Student: A loop of our target, gluconokinase, carries a phenylalanine that several side chains of the starting minibinder gather around. Here are both chains.

Target: MSVRIVVMGPSGSGKSTVGAFLAGSLGARFIDGDDLHPRENVRKMAAGVPLDDADRQPWLRVVGEILQSEERIVVACSALRRVYRDVIRGEAPDTFFAELAIDRAVLEERMRLRVDHFMPAALLDSQLQTLESLEADEEGIRVDAAADVRTASALIAAAVGER

Starting binder: MDEEKEVLRFFRSFVRWVESRPGGDREVAEIVRDKFEAAPDPESKKKLLIKWIKFFFLNFDFPFD

Co-folded model of the target and the binder:
Amino acid sequence: MSVRIVVMGPSGSGKSTVGAFLAGSLGARFIDGDDLHPRENVRKMAAGVPLDDADRQPWLRVVGEILQSEERIVVACSALRRVYRDVIRGEAPDTFFAELAIDRAVLEERMRLRVDHFMPAALLDSQLQTLESLEADEEGIRVDAAADVRTASALIAAAVGER
Amino acid sequence: MDEEKEVLRFFRSFVRWVESRPGGDREVAEIVRDKFEAAPDPESKKKLLIKWIKFFFLNFDFPFD
């Protein structure tokens, strides 16, 4: 039985931590989706040039391709908008999305501990405004990102096992 | 406030993130270093880093040590 999971959510929600723990508990491969960006996207970001959706599409396609190539895999990928998740599903139709739901105040506190002088409120608002939570017709679960990693991982694993 | 120290810490974390990309992007990391060093004062360096942080949040988790 294949197990293909994307752990999604805004930056700072704990995607990589939860995803790595979950993959270990499931005997699955873990990949950080940020490692799958083509070199052109890394170069744009390093030059201070924002990515657009045309830049994201080949990256999201690779995420889907890698999910489909493995029997048991967890990928951490922000996947904030439904259209991004649709690109992934186009390559890997049985992907289960685990959304790490996080209150703005919790996210703000986490990010202040890391980039205190560089995290204006507008950046947090932009991420949360971009976020399109999982819809009812999408295979997935929303879990509280404030829960400890073990608890969040267990909820995701249980939801995947019940499908 | 020790902003210059925090700017340098984030800059080093960002450069390490660039270098850690698949394929070892040392040439891209040199571009990042050159842009940072070419910025004429601490405020300009800070603005450049805020610009990088702003664009990461849509596609990447934040890199730090």

Tutor: That is the target's F118, met by the binder's V7, F10, K46 and I50. All the structures and binding effects we discuss are computed predictions, not measurements.

Student: After the W52A swap in the binder, does binding go down?

Tutor: Yes, it is predicted to go down. W52, in helix 3, rests against target A46 and hydrogen-bonds to its backbone. Alanine has neither the broad ring nor its NH donor, which may be why no reliable bound arrangement emerges.

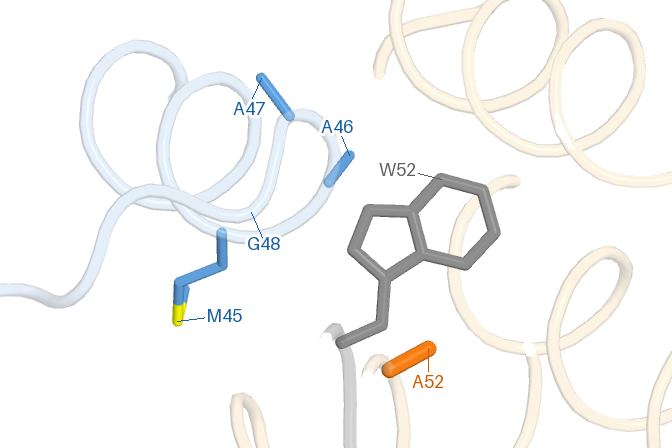
W52A beside target M45, A46, A47 and G48, with the old side chain gray, the new one orange and target residues blue. Only one of the repeated predictions is pictured each time, with dashes for its possible hydrogen bonds; the description keeps to bonds found in a majority of the models.

Student: Does W52R cost us anything?

Tutor: Yes, predicted binding drops, and the binder's placement becomes uncertain. Arginine can donate hydrogen bonds too, so the spot beside target A46 seems to need tryptophan's shape or hydrophobic face as well.

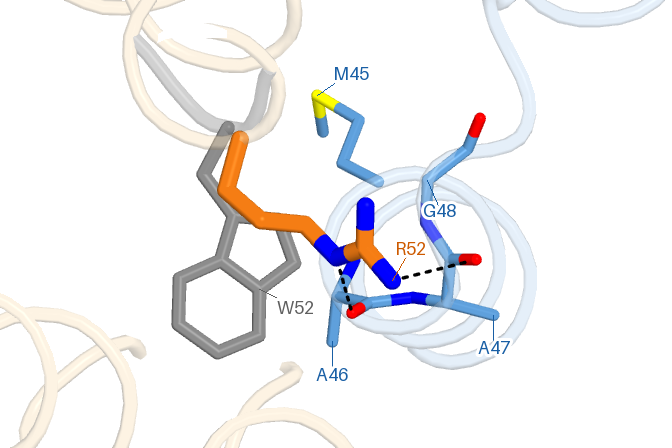
W52R beside target M45, A46, A47 and G48.

Student: What does M1L do to affinity?

Tutor: It leaves predicted affinity about the same. The binder's terminal methionine touches target H117, while leucine finds no lasting partner. Elsewhere, binder E27 gains a salt bridge to target R43. A tie is not carried forward, so the start remains the running best.

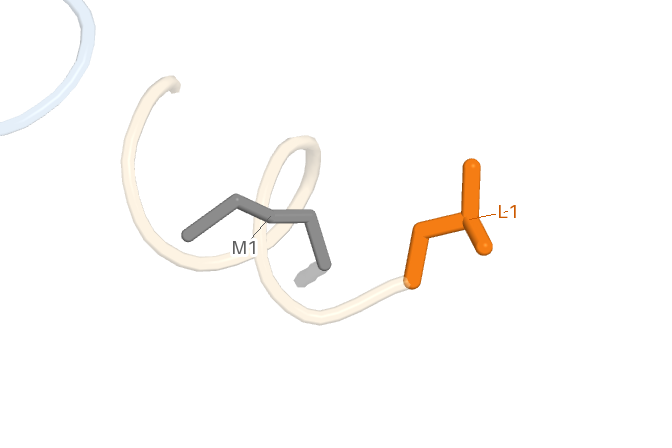
M1L, with the old binder laid onto the new pose and no target residue near enough to draw.

Student: Does K35L make a better or a worse binder?

Tutor: A worse one, by prediction. K35, in helix 2, lies against target A47, and the leucine variant has no dependable fit. Lysine may suit this spot because its flexible stem can pack while its charge stays in water.

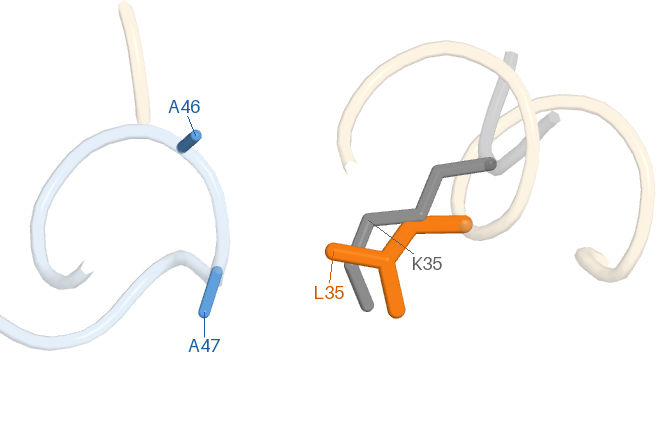
K35L near target A46 and A47.

Student: Does binding fall with D25F?

Tutor: Yes, computed binding falls. D25, in the loop before helix 2, forms a salt bridge with target R39. Phenylalanine replaces that charge with bulk, plausibly explaining why the complex is no longer well defined.

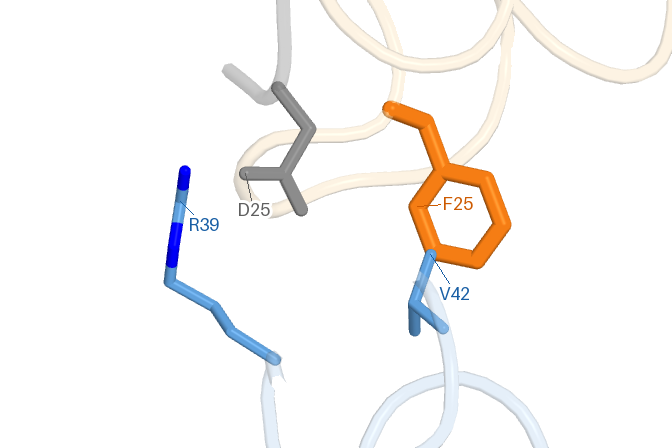
D25F near target R39 and V42.

Student: Is there a cost to F56H?

Tutor: Yes, binding is expected to weaken. F56 in helix 3 presses against target M45, a good partner for a nonpolar ring. Histidine is probably too polar or too small to substitute, and the variant docks unconvincingly.

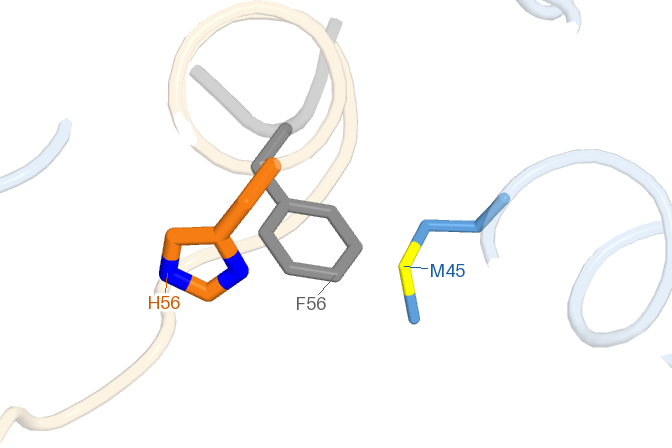
F56H beside target M45.

Student: How does F62V affect affinity?

Tutor: Modelled affinity stays level, so the swap is not kept. F62, in the binder's tail, contacts target M111 and V115. Valine gives these up but keeps the backbone hydrogen bond to target S11, while binder F56 picks up target V42. The ring looks dispensable.

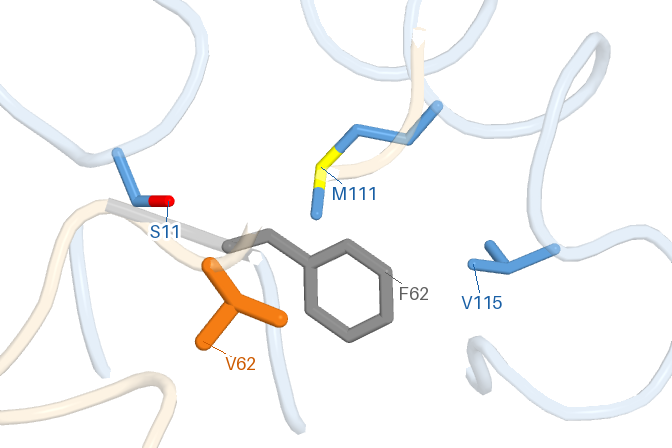
F62V with target S11, M111 and V115.

Student: Is the D25N variant better or worse?

Tutor: Worse in the prediction, with no trustworthy placement. Asparagine nearly matches aspartate in shape but cannot form the salt bridge to target R39. Together with D25F, that suggests the negative charge itself matters.

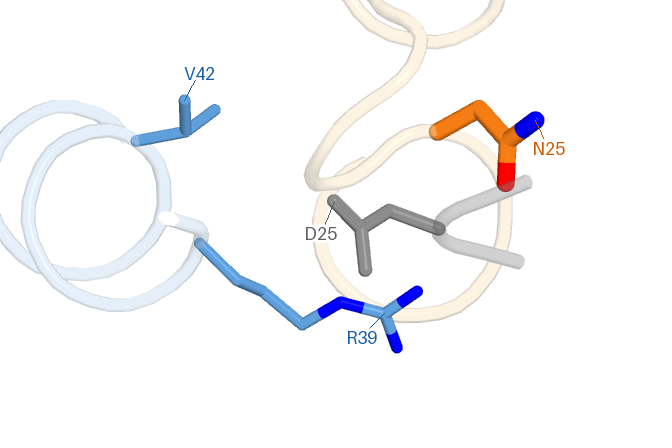
D25N near target R39 and V42.

Student: Does E27S lower binding?

Tutor: Yes, it lowers predicted binding. E27 in helix 2 also pairs with target R39, and with short, neutral serine the binding mode is unresolved. That arginine appears to favor having both acidic partners.

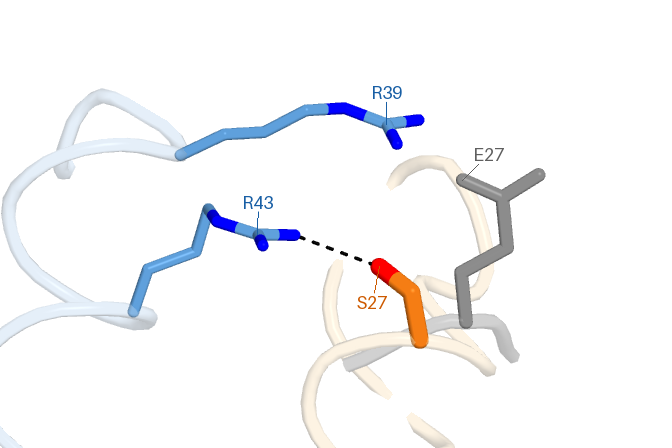
E27S near target R39 and R43.

Student: Do we lose anything with R9F?

Tutor: Yes, modelled binding weakens. R9 in helix 1 only grazes target R114, yet the phenylalanine variant cannot be placed with confidence. So faint a contact doesn't explain the result.

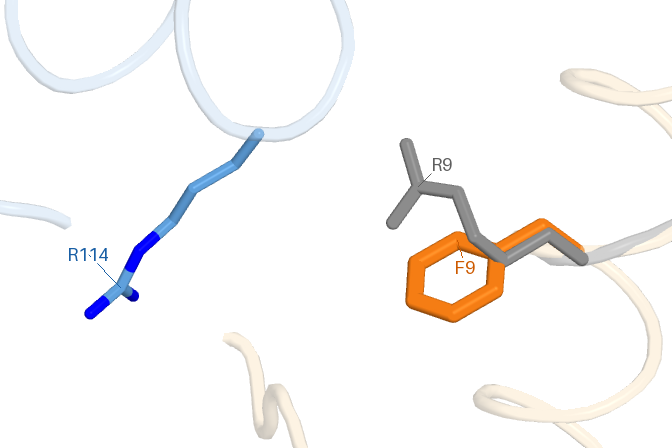
R9F near target R114, with the variant laid onto the earlier design's pose.

Student: What happens to affinity with E6I?

Tutor: It is predicted to hold. E6 in helix 1 leans on target H117, whereas isoleucine meets target F118, a natural hydrophobic partner. Binder W52 also stops packing against target A46, so gain and loss may cancel.

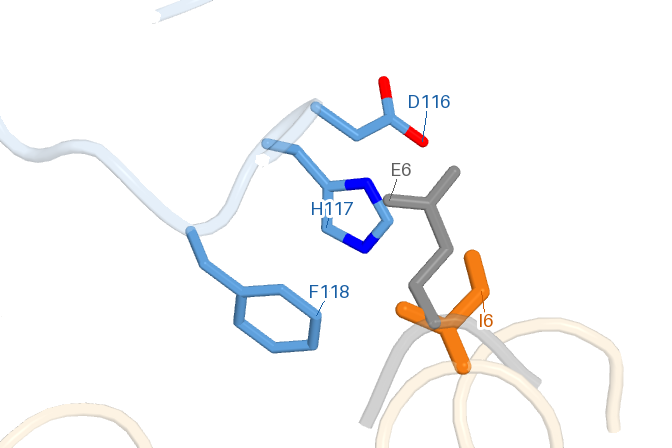
E6I with target D116, H117 and F118.

Student: Does F62T leave us better or worse off?

Tutor: Neither; computed binding is comparable. Threonine trades the contacts with target S11, M111 and V115 for a hydrogen bond to target D32 and a backbone one to D34. Binder K35 and F57 gain hydrogen bonds to target A47 and S11, respectively, while binder D61 loses its bond to target G12 and packs against K15. The tail seems adaptable.

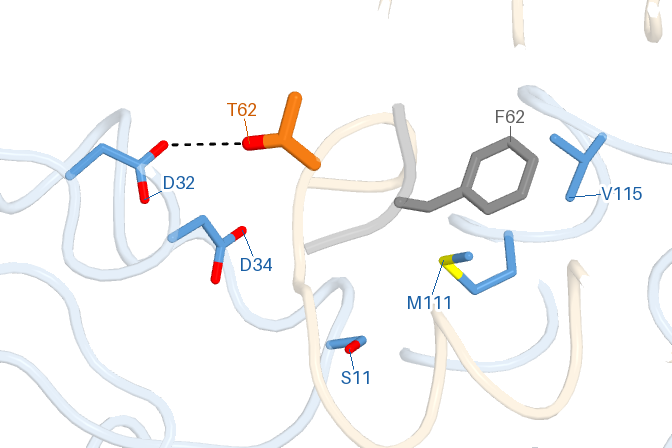
F62T with target S11, D32, D34, M111 and V115.

Student: Does binding go down after K54E?

Tutor: No, it stays level in the prediction, although binder W52 loses its packing with target A46. Both lysine and glutamate lie against target L123 from helix 3, so the carbon stem probably matters more than the charge. The start is still the running best.

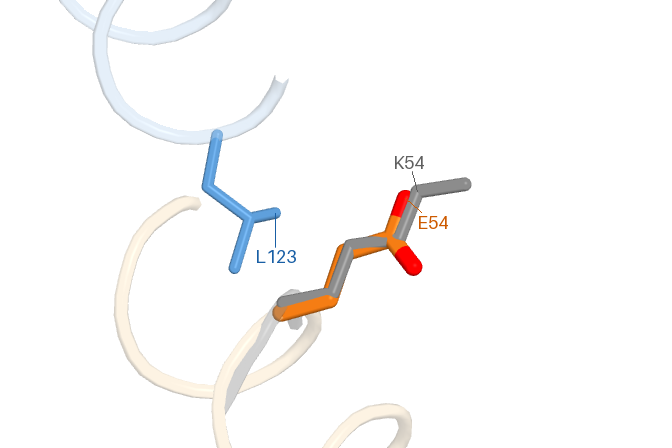
K54E beside target L123.

Student: Does F57K cost us binding?

Tutor: Yes, a loss is predicted. F57 in helix 3 sits among target S11, M111, M119 and Q127. Lysine would put a long, charged chain beside those methionines, a possible reason that no clear complex results.

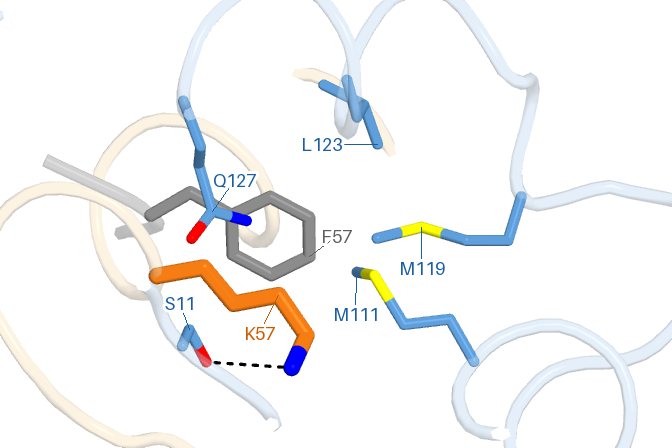
F57K among target S11, M111, M119, L123 and Q127.

Student: What does F57S do to affinity?

Tutor: It raises predicted affinity greatly, and this variant becomes the running best. Serine gives up the ring's packing and hydrogen-bonds to target Q127 through side chain and backbone. Binder I53 now reaches target L123 and binder F56 reaches target V42, though binder F62 leaves target M111. Given lysine's result, polarity alone seems insufficient; a small, neutral residue may let the helix settle better.

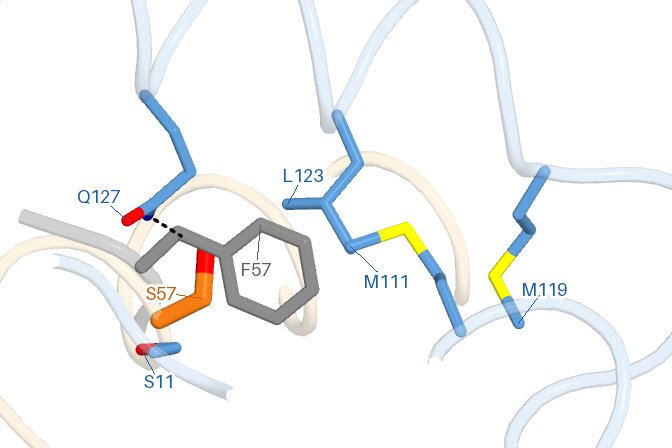
F57S among target S11, M111, M119, L123 and Q127.

Student: On top of F57S, does E6R make a better or a worse binder?

Tutor: A better one, as modelled, so F57S+E6R is now the running best. In the F57S design, E6 lies close to target D116, acid beside acid. Arginine packs against D116 and forms a salt bridge, likely turning repulsion into attraction. Binder W52's packing with target A46 goes, as do binder S57's bonds to target Q127, which suggests serine's benefit does not rest on those bonds alone.

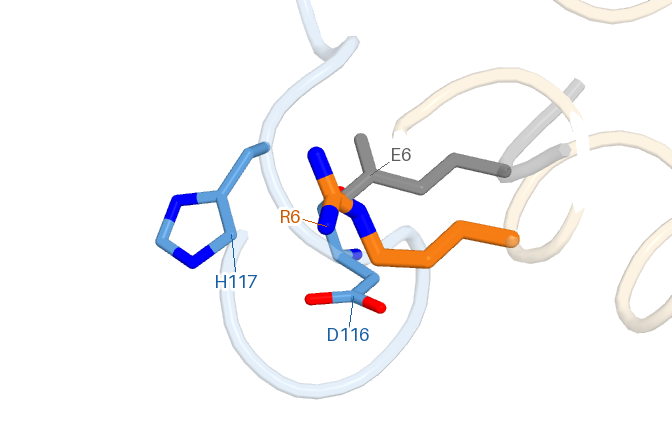
E6R beside target D116 and H117.

Student: Does binding drop when we add G23S?

Tutor: Yes, predicted binding drops sharply. G23, in the loop after helix 1, skims target H37, R39 and V42, and serine adds only glancing contact with D34 and P38. Binder R6, W52 and F60 gain packing, but binder K46 loses target F118, and binder F64 loses target S11 and G12. Perhaps the loop needs glycine's backbone freedom to seat the rest.

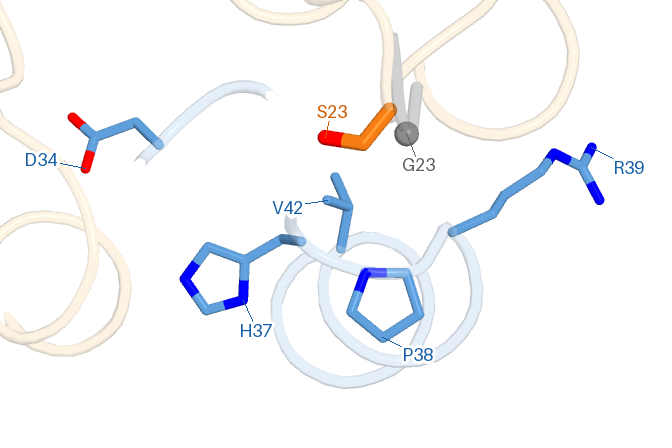
G23S near target D34, H37, P38, R39 and V42.

Student: Does E3V carry a cost?

Tutor: Yes, a large one in computed binding. E3, early in helix 1, just brushes target F118, and valine makes no persistent contact. Binder I53 gains F118, while in the tail P63 loses target M111 and F64 loses target R110. Those distant losses may contribute, but the local contacts don't explain so large a drop.

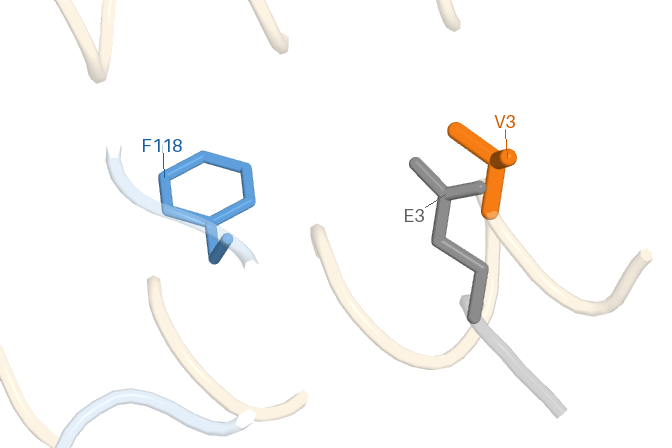
E3V near target F118.

Student: Which design comes out best overall?

Tutor: F57S+E6R, which is predicted to bind far better than the start and has a confidently modelled interface.

Final binder: MDEEKRVLRFFRSFVRWVESRPGGDREVAEIVRDKFEAAPDPESKKKLLIKWIKFFSLNFDFPFD

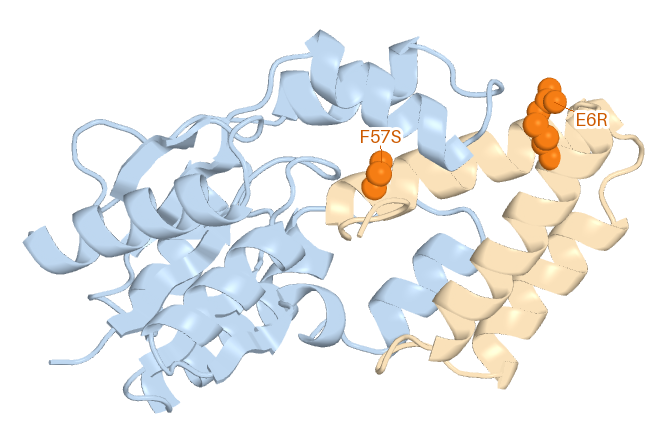
The final complex, with the target pale blue, the binder pale orange and the F57S+E6R side chains as orange spheres.

Student: So what does this target want from a binder?

Tutor: The predictions favor aromatic residues in helix 3, W52 and F56, against target M45 and A46, along with small, neutral serine at binder position 57. They also favor matched charges: binder D25 and E27 facing target R39, and binder R6 facing target D116. Binder V7 and F10 cover target F118, and binder P63 and F64 lie against target M111, though no swap tests those directly.

Binder positions 1, 54 and 62 tolerate the swaps tried. The predictions argue against neutralizing D25 or E27, giving up the rings of W52 or F56, or putting lysine at 57. They also favor keeping the binder's K35, and its E3, R9 and G23 even though these hardly touch the target.